Engineer: The target is aspartate kinase from a Chloroflexota bacterium, possibly a single domain of it: MEIRQRVREITVESGWALMKLEGVPDKPGIAAQVFGAVAKAGISVELILQNAGVNKVTDISFTVRQADAAATRRILESLKAAVGARKADSLERLYKVQVVGTGILNDPAYVGQMFKALGEAKVNILAIGTSEVRITCLVREADQSRAKSALNDAFQVGVAG

The starting design is an 89-residue minibinder: SDLDEVTVYLFVLDRDTFDFQEKKVKAKRGEEVKVEALDSTFTVKFDVDDDGKVTVTLTNDDDDFFVYVLAMDDDGKPRYFFFYNFDDN

Backbone model:
Amino acid sequence: MEIRQRVREITVESGWALMKLEGVPDKPGIAAQVFGAVAKAGISVELILQNAGVNKVTDISFTVRQADAAATRRILESLKAAVGARKADSLERLYKVQVVGTGILNDPAYVGQMFKALGEAKVNILAIGTSEVRITCLVREADQSRAKSALNDAFQVGVAG
Amino acid sequence: SDLDEVTVYLFVLDRDTFDFQEKKVKAKRGEEVKVEALDSTFTVKFDVDDDGKVTVTLTNDDDDFFVYVLAMDDDGKPRYFFFYNFDDN
């Protein structure tokens, strides 16, 4: 008998920035060069995000702590010409809103319910990263409380907290 | 790899109106499948490279959607997941 996993918690964490390097040529080794430079500066990269549409298949996006955003931005600006990227950009003072649960990607209903709830609450989603145990959304401060409430209601989580 | 077919879920959210629609389609390896969601047409293509890497390509001409794509095999195992940000601004 298969035991289905459930959402264990909804978490919200402040202090994040989304770093972007836009228009990166499709050449081998560019991502390694970028992340190598960031790592050499002692900056922890927490989440590598794929933001793709037809016109954005070459962007590199990742999160860092807000405290590292300025240093990371300078690294990306210095790399821009060397890697042939069009623009370095950042969204700062962001919140990570996470749905945490074992096996949540094994049932599409969890992702569907998350997106439906956030859409109904009119939350502006800036980026999404996923793993087998969590779905992470990046949102602005203005949306974080509403996002947490909508997800807690949709998944019946957070009664005690 | 011998993966020949996946079930592809599209979770489509309009960036401006926050309207939401979920769609589910079967896609055979190498097949282009058209999906209608939120009055727009998406083209879905599933493929597997020689190393067994699964890819699902999503295209759309309207460019005002967030779309999360999840592809699952017949055992219900996720084989591909990706976030598409269609933005013409």
């Amino acid at each position: 008998m298969e035991i289905r996993q459930r959402v264990r918690e909804i978490t919200v964490e402040s202090g994040w920035a989304l770093m972007k390097l836009e228009g990166v040529p499709d050449k081998p080794g560019i991502a390694a060069q970028v992340f190598g430079a960031v790592a050499k500066a002692g900056i922890s990269v927490e989440l590598i995000l794929q933001n793709a549409g037809v016109n954005k298949v070459t962007d590199i996006s990742f999160t860092v702590r807000q405290a590292d955003a300025a240093a990371t931005r300078r690294i990306l600006e210095s790399l821009k010409a060397a890697v042939g990227a069009r623009k370095a950009d950042s969204l700062e003072r962001l919140y990570k809103v996470q749905v945490v649960g074992t096996g949540i990607l094994n049932d599409p209903a969890y992702v569907g319910q998350m997106f439906k709830a956030l859409g109904e609450a009119k939350v502006n989603i800036l980026a999404i990263g996923t793993s087998e145990v969590r779905i992470t959304c990046l949102v602005r401060e203005a949306d974080q409380s509403r996002a947490k409430s909508a997800l807690n209601d949709a998944f019946q989580v957070g009664v005690a907290g | 790899s011998d993966l020949d077919e996946v079930t592809v879920y599209l979770f489509v959210l309009d960036r401006d109106t926050f309207d939401f629609q979920e769609k589910k389609v079967k896609a055979k390896r190498g097949e282009e499948v058209k999906v209608e969601a939120l009055d727009s047409t998406f083209t879905v293509k599933f493929d597997v490279d020689d190393d067994g890497k699964v890819t699902v390509t999503l295209t759309n001409d309207d460019d005002d959607f967030f779309v999360y794509v999840l592809a699952m095999d017949d055992d219900g195992k996720p084989r591909y997941f990706f976030f598409y940000n269609f933005d013409d601004n």

What does the site look like?

Analyst: All structures and outcomes here are computed, not measured. The target offers a largely nonpolar helical surface, including P108, V111, G112 and F115, beside strands at I48–N51 and L126–T130. The binder's F11, F20 and Y68 cover the helical surface, while its strand carrying F81 to N85 runs past the target's strands.

Engineer: Taking the start as the incumbent, what do F18L and F66R do?

Analyst: They are predicted to diminish binding. The smaller L18 keeps the target's K122 and reaches N124 but leaves G119 and V123. R66 gains a hydrogen bond to N124, which may not repay the lost packing.

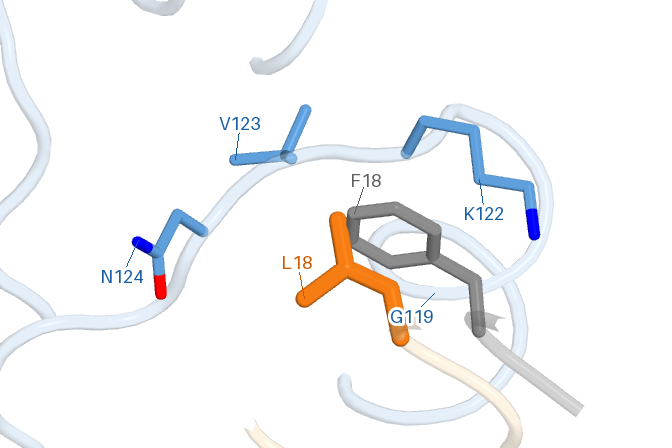
F18L near target G119, K122, V123 and N124, with the old side chain gray, the new one orange and target residues blue. Here and below, any dashes link polar atoms that lie close in one sampled model; the text counts only contacts that most of the models share.

Engineer: And Y84F with N85E?

Analyst: The predicted effect is neutral. Either ring at 84 rests on the target's A52. E85 trades a backbone hydrogen bond with A52 for a salt bridge to target K20, perhaps an even exchange.

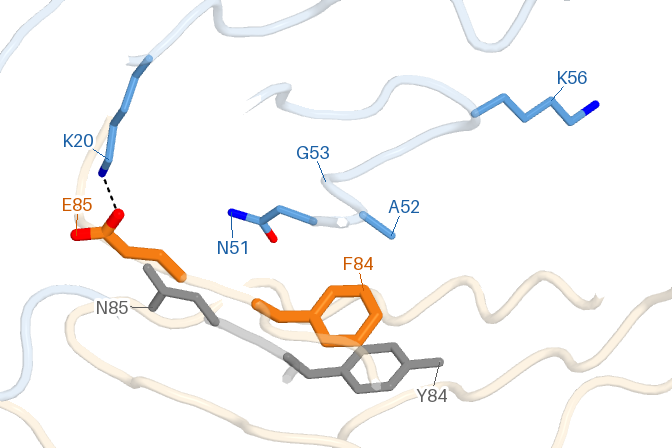
Y84F and N85E near target K20, N51 and A52.

Engineer: What about F66A with N85V?

Analyst: This variant is predicted to boost binding and becomes the incumbent. Both new residues only graze the target, though the binder's F83 now reaches target I125. Valine favors strands, and removing the F66 ring may make room, but the contacts give no clear explanation.

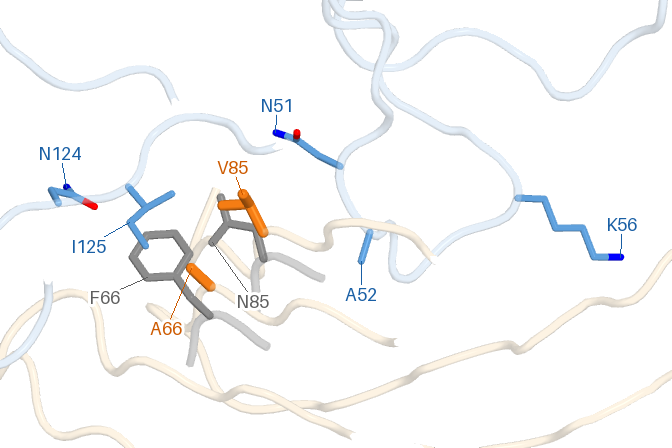
F66A and N85V near target N51, A52, N124 and I125.

Engineer: How does Y68I with F81W compare?

Analyst: Predicted binding is about unchanged. I68 loses the tyrosine's packing and hydrogen bond with target T130. The larger W81 spreads from L105 onto V111, I128 and T130, possibly compensating.

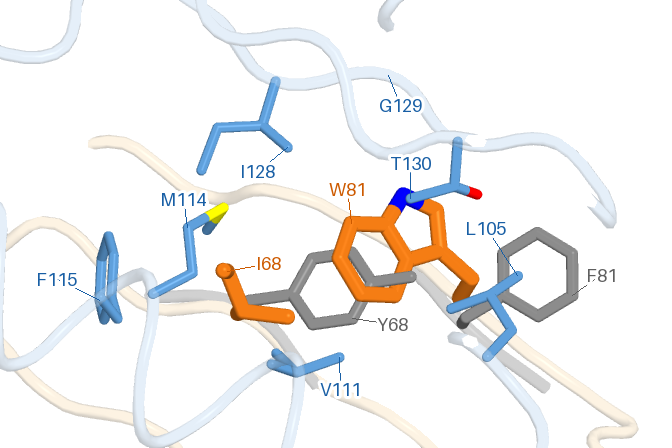
Y68I and F81W near target L105, V111, I128 and T130.

Engineer: L13I together with F83L?

Analyst: The predicted effect is strongly negative. I13 loses the target's I125, and L83 loses L49, I125 and L126. The phenylalanine's broad nonpolar face probably bridges the target's strands better than leucine can, though both edits may contribute.

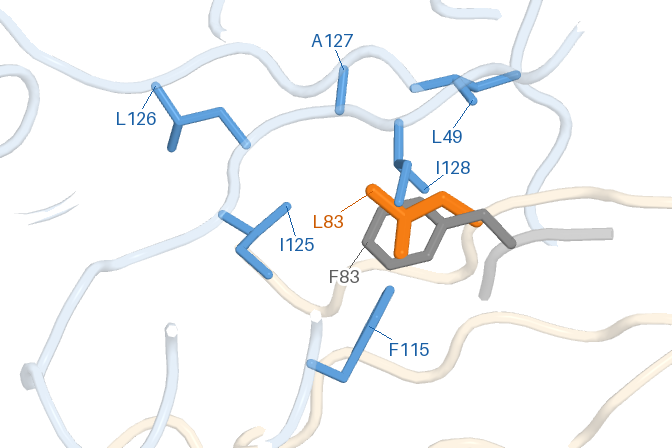
F83L near target L49, F115 and I125–I128.

Engineer: What happens with F11M and Y68V?

Analyst: Their predicted effect is neutral. Methionine, flexible and nonpolar, covers the same target residues as F11: P108, V111, G112 and F115. V68 lets go of V111 and T130, but the binder's F81 picks up V111 and I128, which may offset that.

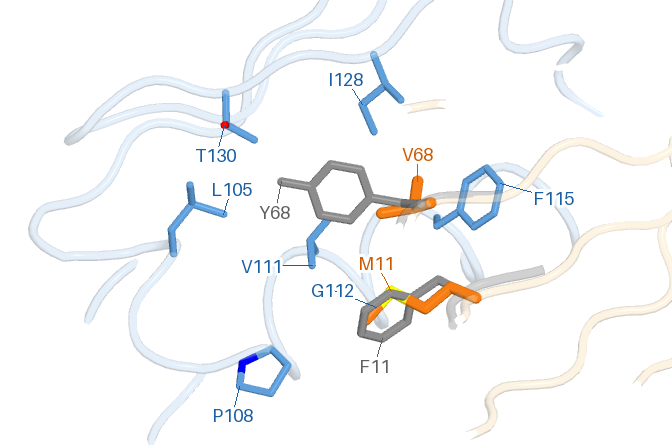
F11M and Y68V near target P108, V111, F115 and T130.

Engineer: And M72D with P78F?

Analyst: They leave predicted binding about level. M72 lies against the target's N106 and P108, and P78 against L105, whereas neither replacement holds a lasting contact. New packing elsewhere, including binder R79 on N106, may make up the difference.

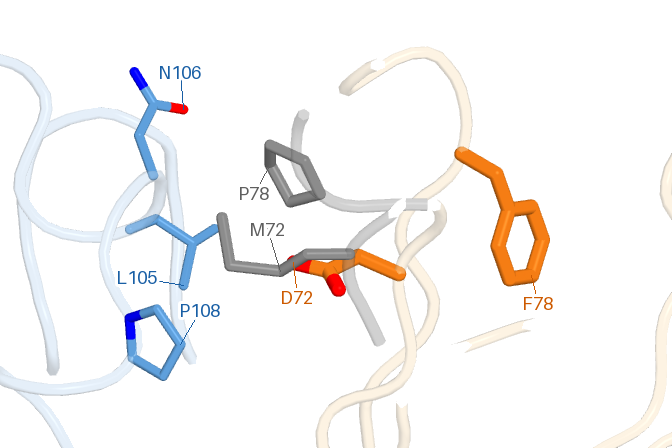
M72D and P78F near target L105, N106 and P108.

Engineer: What about L13K with F81Y?

Analyst: That pair is predicted to diminish binding. K13 retains the target's F115 and I125 and adds a hydrogen bond to the V123 backbone; Y81 stays on L105. Placing a charge beside nonpolar residues could be costly, and binder F20 and F86 also lose packing, so the cause is uncertain.

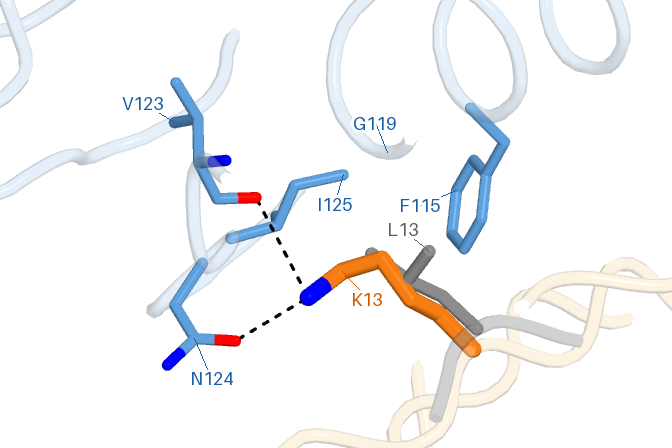
L13K near target F115, V123 and I125.

Engineer: F11S with R15Y?

Analyst: The predicted effect is heavily negative, and no reliable bound arrangement emerges. R15 only brushes target N124, whereas F11 covers the helix from P108 to F115. Putting a small polar serine there is the likelier cause, though it is not isolated.

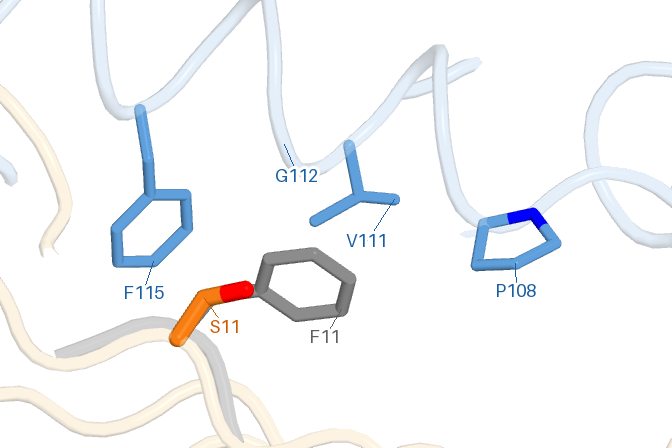
F11S near target P108, V111, G112 and F115, with the variant laid onto the earlier design's pose.

Engineer: What does F18Y do alone?

Analyst: It has little predicted effect. The ring still covers the target's G119, K122 and V123, giving up N124, and the hydroxyl adds no hydrogen bond.

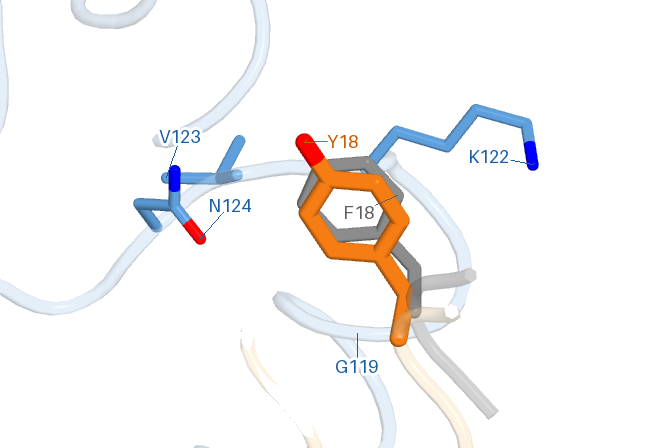
F18Y near target G119, K122, V123 and N124.

Engineer: And L13N alone?

Analyst: Predicted binding holds about steady. Asparagine keeps target F115 and loses I125. That contact seems dispensable, which points toward F83L as the costlier half of the L13I and F83L pair.

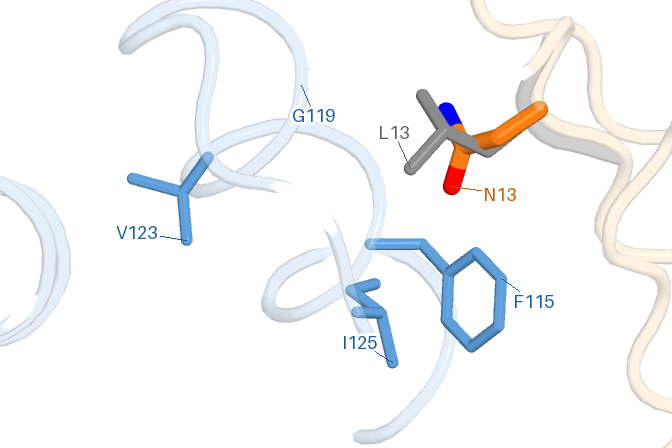
L13N near target F115 and I125.

Engineer: How does F81H fare?

Analyst: It is predicted to boost binding, so it joins the incumbent. Both rings lean on the target's L105, and the contacts leave the gain unexplained. A smaller, more polar ring may suit the spot near T130.

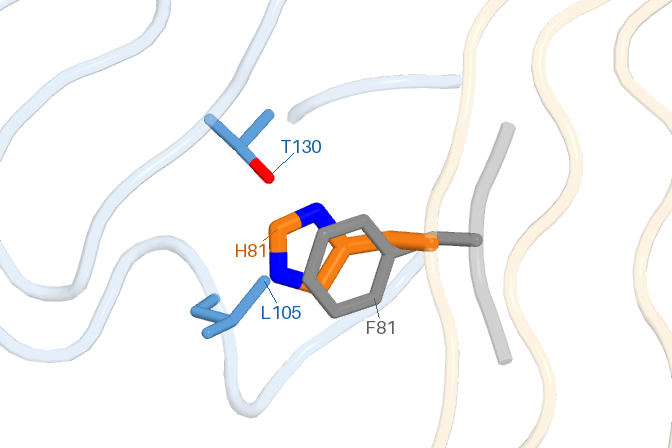
F81H near target L105 and T130.

Engineer: What about M72Y with Y84F?

Analyst: The predicted effect is positive, and both edits are carried forward. Y72 keeps methionine's packing on target N106 and P108 and adds a hydrogen bond to the L105 backbone. F84 settles on Q50, where tyrosine only skims A52. The binder's Y68 also gains G129 and a hydrogen bond to the T130 backbone, and L70 gains V111. The interface appears to tighten, though the credit cannot be divided.

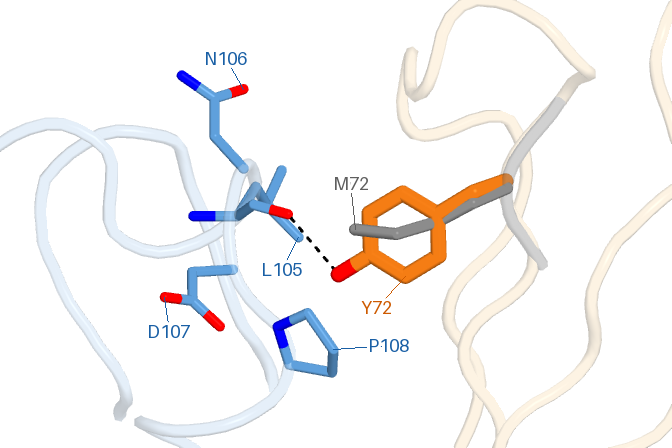
M72Y near target L105, N106 and P108.

Engineer: And Y72R with F86I?

Analyst: They are predicted to diminish binding sharply. R72 hydrogen-bonds to the backbone of target N106 instead of L105 and stops packing on N106, while those added Y68 and L70 contacts vanish. I86 still touches A52, so suspicion falls on the loss of the tyrosine, which may steady its neighbors.

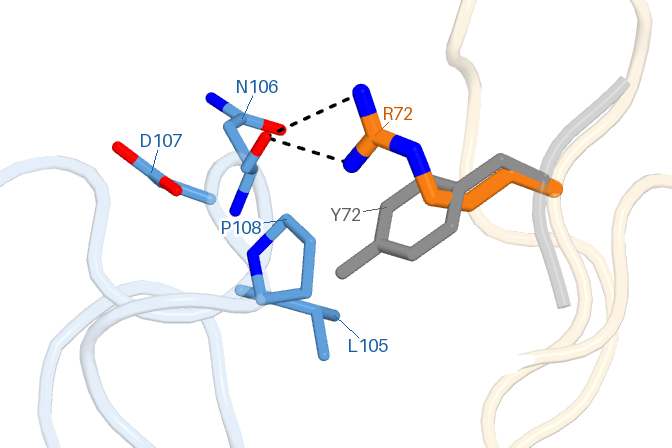
Y72R near target L105, N106 and P108.

Engineer: L13Y with R15N?

Analyst: The predicted effect is neutral. Y13 adds packing on target G119 and hydrogen bonds to the L118 and V123 backbones, and N15 bonds to the I125 backbone. However, binder H81 loses a hydrogen bond it makes to the T130 backbone in the incumbent. New polar contacts may also do little more than replace bonds to water.

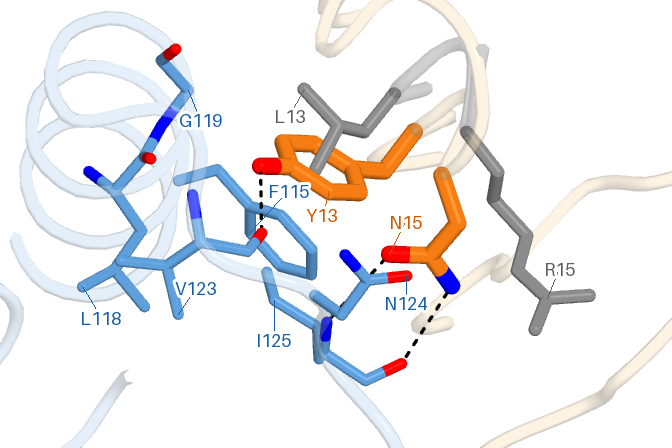
L13Y and R15N near target L118, G119, V123 and I125.

Engineer: What if L13Y is paired with F18Y?

Analyst: This variant is predicted to diminish binding. Y13 again reaches the target's G119 and V123 backbone, and Y18 keeps the phenylalanine's contacts, but binder F83 slips off I125. Each edit is tolerated in another setting, so the two tyrosines may crowd one patch.

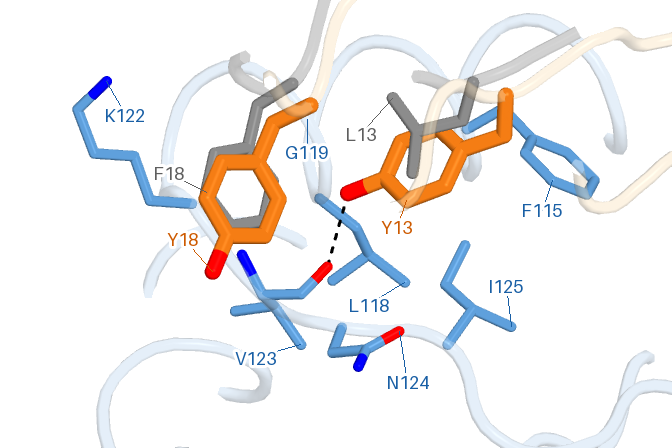
L13Y and F18Y near target G119, K122, V123 and I125.

Engineer: And F11L with F18Y?

Analyst: Here the predicted effect is negative. L11 falls short of target P108, Y18 leaves N124, and binder L70 loses P108 and V111. Since F18Y alone is neutral in an earlier incumbent, leucine probably covers the helix less well than phenylalanine or methionine.

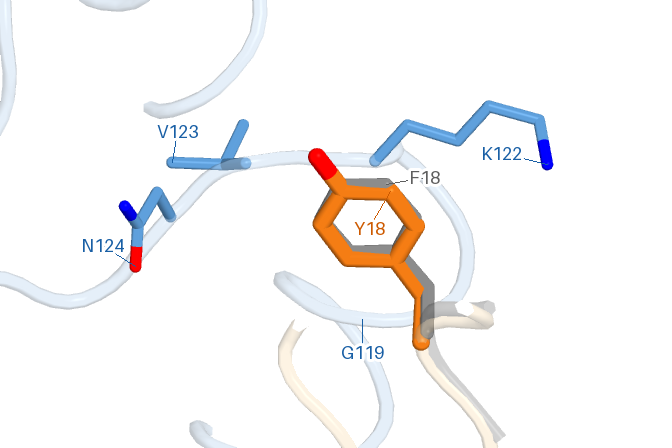
F18Y near target G119, K122, V123 and N124.

Engineer: Which design is best overall?

Analyst: The one carrying F66A, M72Y, F81H, Y84F and N85V. It is predicted to bind far better than the start, with a confidently modelled interface: SDLDEVTVYLFVLDRDTFDFQEKKVKAKRGEEVKVEALDSTFTVKFDVDDDGKVTVTLTNDDDDFAVYVLAYDDDGKPRYHFFFVFDDN

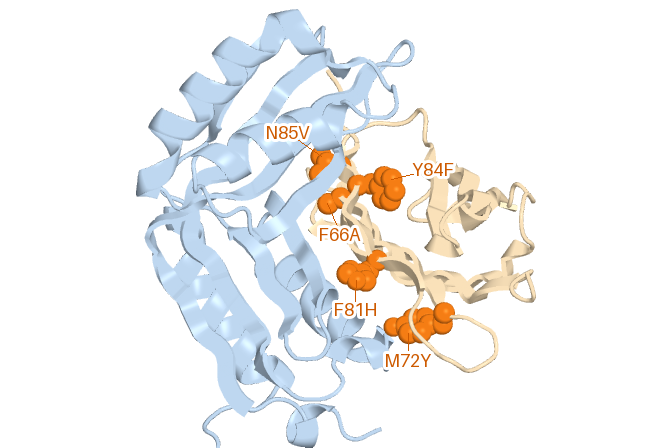
The final complex, with the target pale blue, the binder pale orange and side chains that differ from the start as orange spheres.

Engineer: So what does this target want from a binder?

Analyst: The predictions favor broad nonpolar coverage of the target's helix from P108 to G119: phenylalanine or perhaps methionine at binder position 11, and aromatic rings at 18 and 20, supported by Y68 and L70. Around target L105, they favor histidine at 81 and tyrosine at 72, which combine packing with hydrogen bonds to the target's backbone. Along the target's strands, they favor F83 spanning L49 and I125 to I128, with binder F83 and V85 pairing through the backbone with Q50 and A52. Alanine suffices at 66.

The substitutions to avoid, although all are judged in pairs, are serine or leucine at 11, leucine at 18 or 83, arginine at 72, and tyrosines at both 13 and 18. Extra hydrogen bonds around target V123 to I125 bring no predicted gain in these variants, so preserving the nonpolar coverage comes first.